The target is the sex-regulated protein janus-B.

Target sequence: MASLSTIKDVDIDPSGVFKYILIEATDKATRESKMIVRGYGKCPYHADILDSVKEKETKDSKFKCVGGGRINHDNDNKKILVYGYSVGYGKADHQITVDILKKDYPEYKIEFSDEGY

Starting antibody Fv, with each chain numbered sequentially: VH: EVQLQESGPSLVKPSQTLSLTCSVTGDSVDDELWSWIRKFPGNKLEYMGYISQVGNTEYHPSLKSRISITRDTSKNQHYLQLSSVTTEDTATYYCANKFFEYWGEGTLVTVSA VL: DIVLTQSPATLSVTPGDSVSLSCRASQSVERDVHWYQQKSHESPRLLIKYASRLASGIPSRFSGSGSGTDFTLSINSVETEDFGMYFCQQVYNLPLTFGGGTKLEIK

Computed backbone of the complex, before any changes:
């Protein structure tokens, strides 16, 4: 519980198009969990994002990628689009990602697309 | 290193369900995304869908009403079921891992009365 | 669906020739193209991943290039074991799709 509260719900690049993953963060002691969103343009692969999270975050929690995709963060127009999938992790439930993002970006227009499948 | 092998009937009658097994050695099914691909006569490849490491599935839209991909992690196996088959489903069926580095040998399934 | 168009459909060459195979996508797929070789009675073999990365165990005479919509597989000095079918695949978006293939055959 305390270890989960130190983990940000959202950490994504401030603008641009980049890969993202949806992560289940689980407190090792309490077994409580939450979904968190991470995405960075500097990470060429979805697995790089998960590695970065495991390196930076507390060892009191474990992190499991439950799917991925892309985010288009249009900061100038206050819009976020969540879409795509990850070759290694599959498509995230983008609705969960949108619901999480809305808390951090309350004045944004935030949508997702499941085009293709 | 990973090895994949498809198995199942080589002949299926129209309107029946095609059922195939992919057996995996060398890796855990729990920690991998597994794909099914088929190759039609005339060398046309079609990606059919996947089951992810968390058990989520995504299917080709043209197959969505007829396809099921499942797994049994205790057996290191994953399964393809394709219902209501026609002669147009005659193909060689492959399973592959998440990055398509490892493919099974393929199994020819003929749909014929 | 993202359509991949491969050309030529057939390429006849003599061992020792250098060749280039084309794959064109109907929309940008960034660098998310894989290339495969498939010989008669064999499964597909991954050659190139993400447009230009050589897959493990693949001879260096194979190379790939391109981004966006236009992609090329090159084989420097074709060897007799290189004859067969070549496919591109986009892994950018679902559904994943393959090109129609190029047959590389001896003269």
């Amino acid at each position: 519980m305390a270890s989960l509260s130190t983990i940000k719900d959202v950490d994504i690049d401030p603008s641009g198009v980049f890969k993202y993953i949806l992560i289940e963060a689980t407190d090792k002691a309490t077994r409580e969990s939450k979904m968190i969103v991470r995405g960075y343009g500097k990470c060429p692969y979805h697995a790089d994002i998960l590695d970065s999270v495991k390196e930076k975050e507390t060892k009191d929690s474990k992190f499991k990628c439950v799917g991925g995709g892309r985010i288009n963060h249009d900061n100038d127009n206050k819009k976020i689009l969540v879409y795509g999938y990850s070759v290694g992790y599959g498509k995230a439930d983008h609705q969960i990602t949108v619901d999480i993002l809305k808390k951090d970006y309350p004045e944004y227009k935030i949508e997702f697309s499941d085009e293709g499948y | 290193e990973v090895q994949l092998q498809e198995s199942g009937p080589s002949l299926v009658k129209p309107s029946q369900t095609l059922s195939l097994t992919c057996s995996v050695t060398g890796d855990s099914v729990d920690d991998e995304l597994w794909s099914w691909i088929r190759k039609f006569p005339g060398n046309k490849l079609e990606y059919m869908g996947y089951i992810s490491q968390v058990g989520n599935t995504e299917y080709h839209p043209s197959l969505k009403s007829r396809i099921s991909i499942t797994r049994d992690t205790s057996k290191n196996q994953h399964y393809l079921q394709l219902s209501s088959v026609t002669t147009e489903d005659t193909a060689t069926y492959y399973c592959a891992n998440k990055f398509f580095e490892y493919w099974g040998e393929g199994t020819l399934v003929t749909v014929s009365a | 669906d993202i359509v991949l168009t491969q050309s030529p459909a057939t390429l006849s060459v003599t061992p020792g020739d250098s060749v280039s195979l084309s794959c064109r996508a109907s929309q940008s797929v960034e660098r998310d193209v894989h290339w495969y070789q498939q010989k008669s009675h064999e499964s597909p073999r991954l050659l190139i991943k993400y447009a230009s990365r050589l897959a493990s165990g693949i001879p260096s005479r194979f190379s790939g290039s391109g981004s966006g919509t236009d992609f090329t597989l090159s084989i420097n000095s074709v060897e007799t074991e290189d004859f067969g079918m070549y496919f591109c695949q986009q892994v950018y978006n679902l559904p994943l799709t393959f090109g129609g293939g190029t047959k590389l055959e001896i003269k």

Every structure and binding effect here is computed from modelled interfaces, not measured.

## Round 1: positions 52, 98 and 53

We begin with heavy-chain S52N+K98A and light-chain R53K. S52 grazes target Y89, K98 rests on target G88, and R53 hydrogen-bonds to target Y45. Does the variant show enhanced predicted affinity over the starting design?

Yes, enhanced, and it becomes the parent, the design on which we build. N52 hydrogen-bonds to the Y89 backbone, A98 only skims V87 and G88, and K53 keeps the bond to Y45. Asparagine's longer reach may help, but the three replacements share the credit.

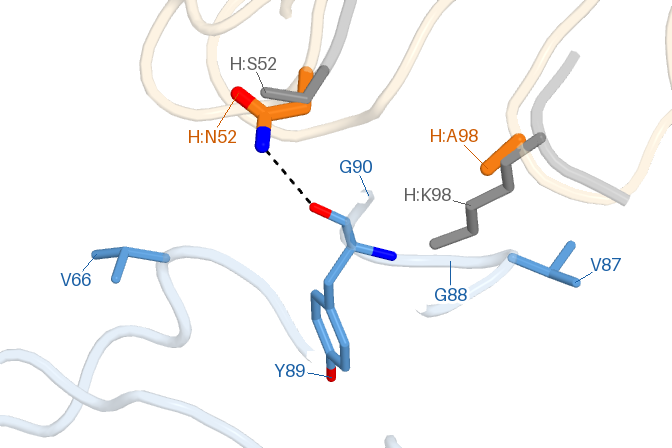
Heavy-chain S52N+K98A near target V87, G88 and Y89, with old side chains gray, new ones orange and target residues blue. The close-ups each come from a single predicted structure, whose polar contacts are dashed; some don't hold up in repeat predictions, and the text doesn't count them.

## Round 2: position 33

Heavy-chain L33, in CDR-H1, lies against target G88 and Y89. Does L33Y help or hurt predicted binding?

It hurts badly, and the variant has no reliable bound structure. Glycine lets a partner approach the backbone closely, so there may be no room for a tyrosine ring.

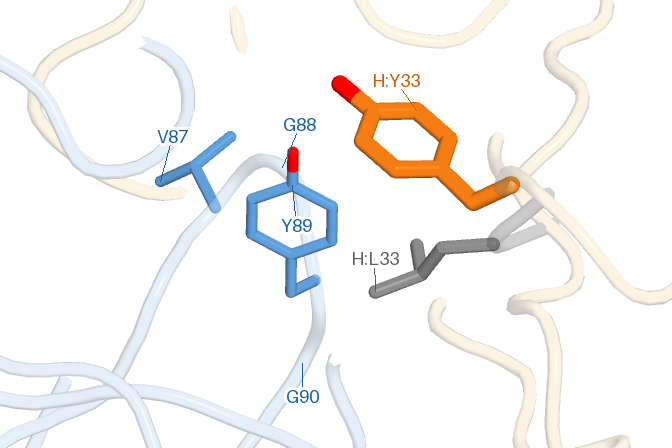
Heavy-chain L33Y beside target G88 and Y89.

## Round 3: positions 58, 100 and 94

Heavy-chain E58 forms a salt bridge with target K91, heavy-chain F100 has no consistent target contact, and light-chain L94 sits on target Y85. What does heavy-chain E58W+F100V with light-chain L94I do to modelled binding?

It weakens it greatly, leaving the placement uncertain. Tryptophan cannot pair charges with K91, but either of the other replacements could also be responsible.

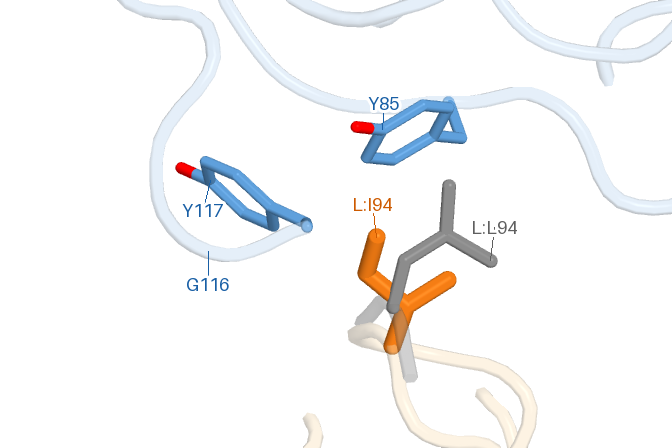
Light-chain L94I near target Y85 and Y117.

## Round 4: position 32

Light-chain D32, in CDR-L1, forms a salt bridge with target R70. Is D32Y predicted to enhance binding?

No, it reduces binding. Y32 leans on target Y117, and light-chain Y92 gains a backbone hydrogen bond there. However, R70 loses its bridges to both D32 and light-chain E30, and light-chain V91 leaves target V87. The new contacts apparently cannot repay those losses.

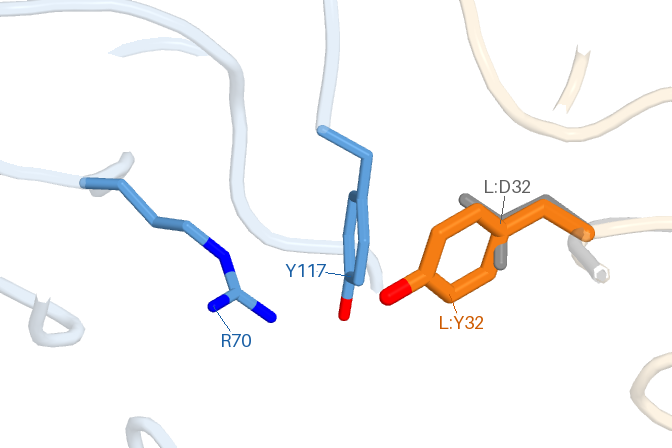
Light-chain D32Y with target R70 and Y117, the old binder overlaid on the new pose.

## Round 5: position 93

Light-chain N93, in CDR-L3, touches target G116 and hydrogen-bonds to its backbone. Suppose we drop N93W from the panel. Would we miss a better predicted binder?

Yes, it binds better in the model and becomes the parent. W93 spreads across target Y83, E115 and G116. Its broad ring probably buries enough surface to outweigh losing both the hydrogen bond and the salt bridge from heavy-chain E58 to target K91.

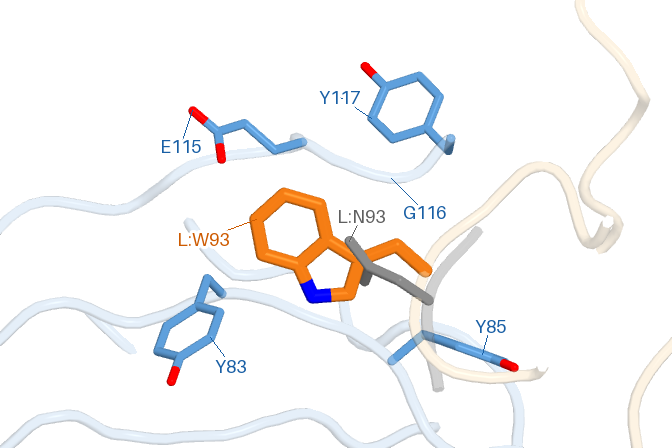
Light-chain N93W near target Y83, E115 and G116.

## Round 6: position 96

Further along CDR-L3, light-chain L96 packs against target Y85. Should we expect the target to be bound less tightly after L96P?

No, the prediction is tighter binding, and this is our new parent. P96 hardly reaches Y85, and light-chain E30 loses its bridge to target R70, but light-chain Y92 now packs against target Y83 and hydrogen-bonds to it. Proline restricts the backbone, so it may act by shaping the loop for its neighbour.

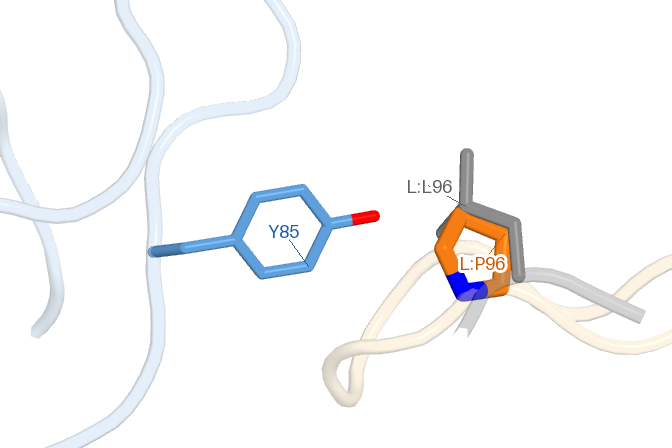
Light-chain L96P beside target Y85.

## Round 7: position 52

Heavy-chain N52, in CDR-H2, hydrogen-bonds to the backbone of target Y89. Does N52D show enhanced predicted affinity over the parent?

No, it is sharply diminished. D52 merely brushes Y89. Heavy-chain Q53 switches backbone partners and E58 regains its salt bridge, while heavy-chain L33 and V54 lose some packing. Aspartate has asparagine's shape but lacks its hydrogen-bond donor, and a charge here is probably costly to bury.

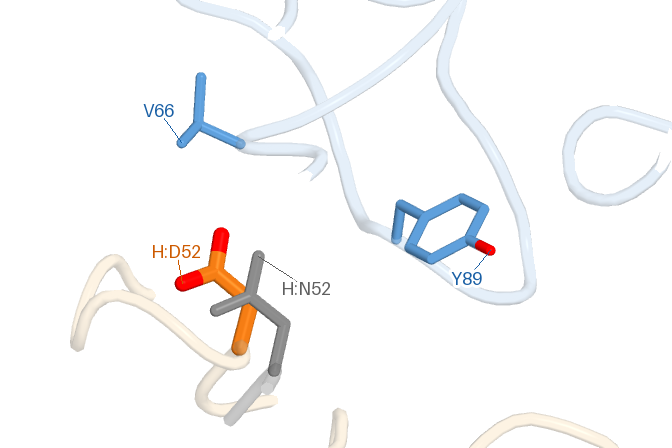
Heavy-chain N52D near target V66 and Y89.

## Round 8: positions 99, 93 and 96

Heavy-chain F99 covers target V87 and G88, light-chain W93 lies on target Y83, and light-chain P96 grazes target Y85. Does heavy-chain F99N with light-chain W93N+P96L help or hurt predicted binding?

It hurts. N99 scarcely meets V87, N93 returns to target G116, and L96 returns to Y85. The light-chain E30 bridge comes back, but light-chain Y92 lets go of Y83. Undoing two earlier gains is a plausible cause, though this round cannot separate them from F99N.

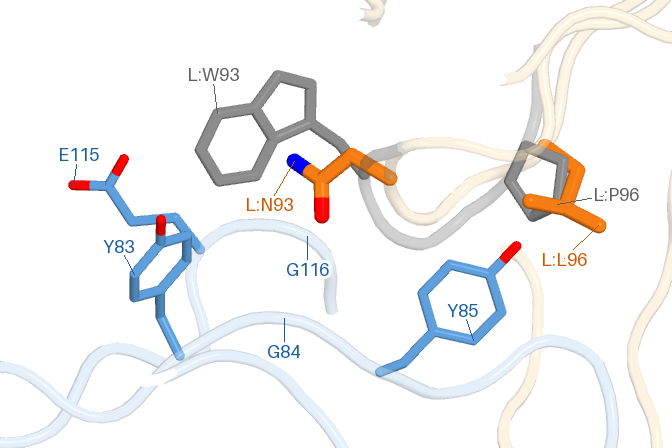
Light-chain W93N+P96L near target Y83, Y85 and G116.

## Round 9: position 54

Heavy-chain V54, in CDR-H2, nestles against K64 and V66 on a target strand. What does V54Y do to modelled binding?

It weakens it. Y54 touches K64 and C65 and hydrogen-bonds to the C65 backbone, but gives up V66, while heavy-chain L33 slips off target Y89. A compact hydrophobic side chain seems to suit this spot better, despite the extra bond.

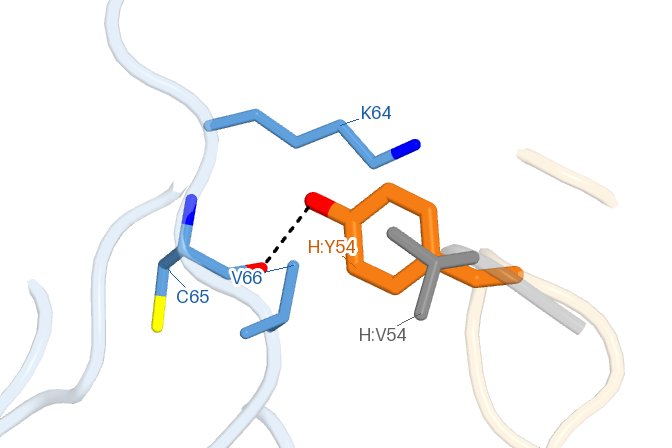
Heavy-chain V54Y against target K64, C65 and V66.

## Round 10: position 32

We return to light-chain D32 and its salt bridge with target R70. Is D32V predicted to enhance binding?

No, it reduces binding severely. V32 contacts target Y117, light-chain Y92 loses its hold on target Y83, and heavy-chain E58 leaves target K91. Both a large and a small uncharged replacement have now fared worse, suggesting that the negative charge matters.

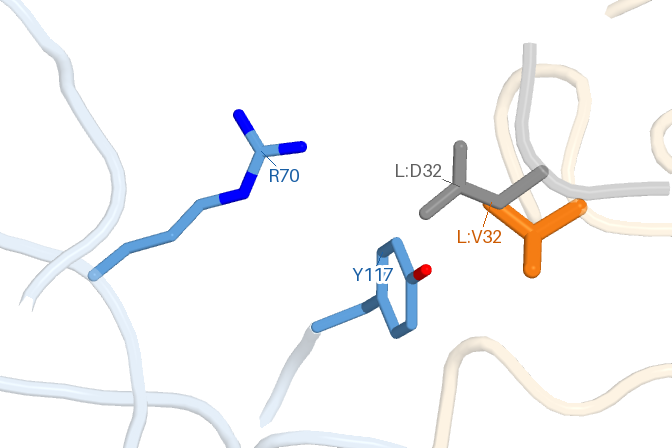
Light-chain D32V with target R70 and Y117.

## Round 11: positions 33, 99 and 96

Heavy-chain L33 and F99 together cover target V87, G88 and Y89, while light-chain P96 skims target Y85. If we dropped heavy-chain L33Y+F99S with light-chain P96N from the panel, would we miss a better predicted binder?

No, modelled binding declines steeply, and no dependable complex emerges. L33Y did the same alone, so it could suffice as an explanation, and we learn little about the other two.

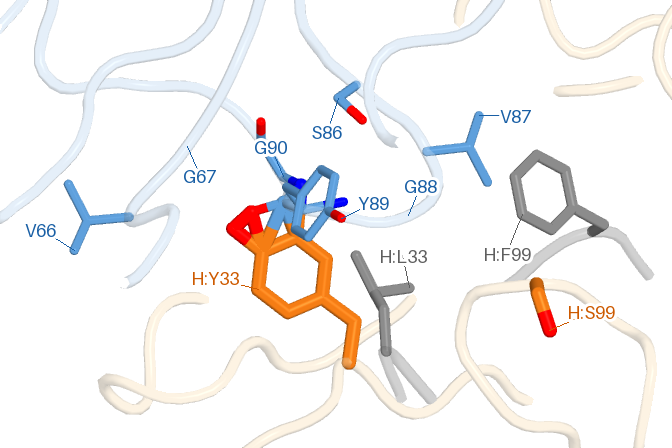
Heavy-chain L33Y+F99S around target V87, G88 and Y89.

## Round 12: positions 33, 58 and 98

In the heavy chain, L33 meets target G88 and Y89, E58 rests against target K91, and A98 lightly touches target V87 and G88. Should we expect the target to be bound less tightly after L33I+E58D+A98G?

Yes, much less tightly, according to the prediction. I33 keeps only G88, the shorter D58 hardly reaches K91, and G98 just brushes V87. Each conservative replacement thins a contact. The losses may add up, but we cannot single one out.

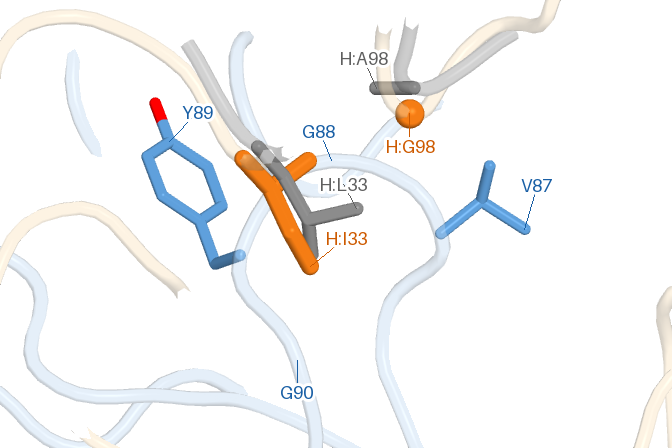
Heavy-chain L33I+A98G near target V87, G88 and Y89.

## Round 13: position 96

Light-chain P96 makes only glancing contact with target Y85. Does P96W show enhanced predicted affinity over the parent?

No, it is greatly diminished. W96 reaches target V87, but light-chain V91 loses its backbone hydrogen bond to Y85, and light-chain K53 its bond to target Y45. Although some other contacts form, the bulky ring probably shifts the light chain out of position.

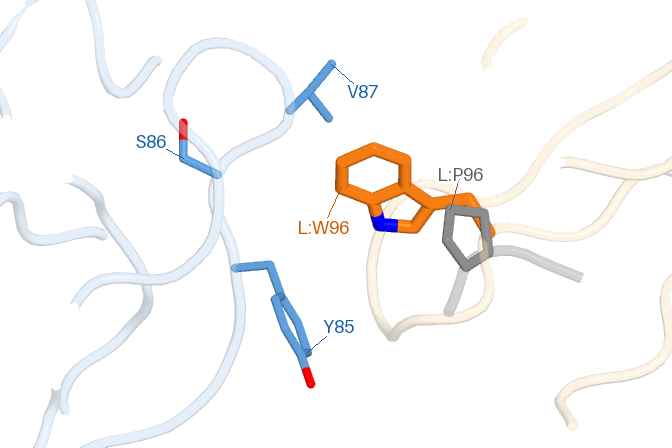
Light-chain P96W near target Y85 and V87.

## Round 14: position 98

Heavy-chain A98, in CDR-H3, sits just within reach of target V87 and G88. Does A98L help or hurt predicted binding?

It hurts substantially, and the model cannot place the variant with confidence. Size alone is an unlikely explanation, because the starting lysine fitted here. Leucine's branching may crowd a space that a slender, flexible side chain can pass through.

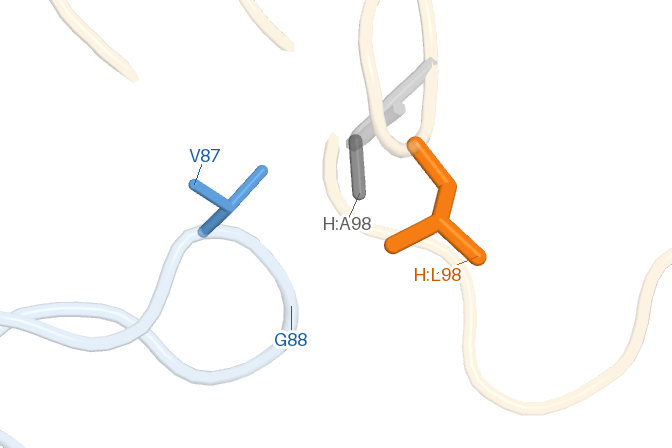
Heavy-chain A98L near target V87 and G88, the variant overlaid on the earlier design's pose.

## Round 15: position 99

Next door, heavy-chain F99 lies across target V87 and G88. What does F99N alone do to modelled binding?

Nothing notable, and the parent stays. N99 has no persistent target contact, so the ring's packing seems to contribute little. This also points to the light-chain reversions as the cause of the decline in round 8.

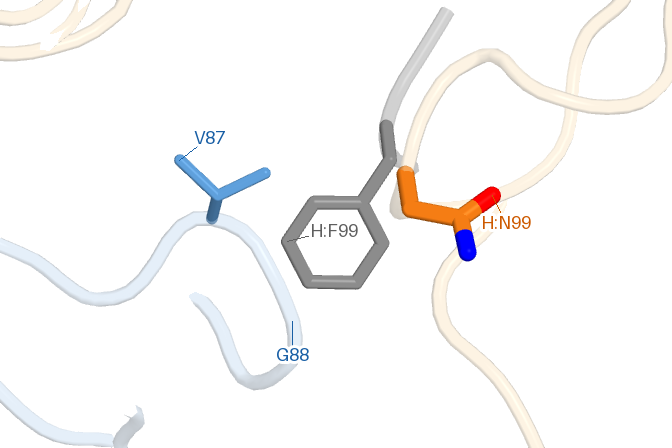
Heavy-chain F99N beside target V87 and G88.

## Round 16: position 99

Take the same heavy-chain F99, resting on target V87 and G88. Is F99L predicted to enhance binding?

No, binding is essentially unaltered. L99 only grazes V87. With aromatic, aliphatic and polar side chains performing alike, this position appears tolerant.

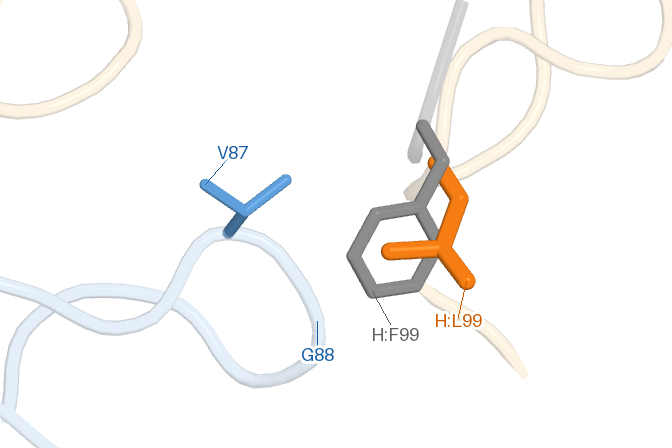
Heavy-chain F99L beside target V87 and G88.

## What does janus-B want from a binder?

The best design is the parent from round 6, carrying heavy-chain S52N+K98A and light-chain R53K+N93W+L96P. Its modelled interface is confident, and it is predicted to bind far better than the start.

Its sequence: VH: EVQLQESGPSLVKPSQTLSLTCSVTGDSVDDELWSWIRKFPGNKLEYMGYINQVGNTEYHPSLKSRISITRDTSKNQHYLQLSSVTTEDTATYYCANAFFEYWGEGTLVTVSA VL: DIVLTQSPATLSVTPGDSVSLSCRASQSVERDVHWYQQKSHESPRLLIKYASKLASGIPSRFSGSGSGTDFTLSINSVETEDFGMYFCQQVYWLPPTFGGGTKLEIK

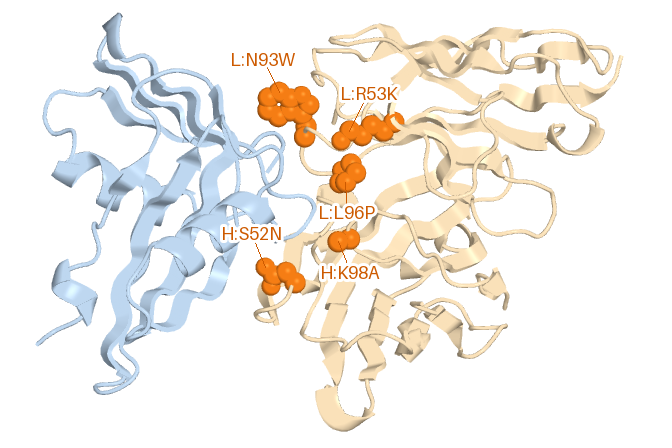
The final complex, with the target pale blue, the binder pale orange and side chains that differ from the start as orange spheres.

On the light chain, the predictions favor an acidic residue at 32 facing target R70, a broad aromatic at 93 over target Y83, and proline at 96, which seems to help light-chain Y92 engage Y83 too.

On the heavy chain, they favor a close fit to the target loop around G88 and Y89: leucine at 33, a neutral hydrogen-bond donor at 52, and alanine at 98, though alanine's benefit was never isolated. A compact hydrophobic residue at 54 suits target K64 and V66, while 99 allows some freedom.

The predictions argue against removing the charge at light-chain 32, adding one at heavy-chain 52, or placing large rings at heavy-chain 33 and 54 or light-chain 96. Leucine at heavy-chain 98 is also one to avoid.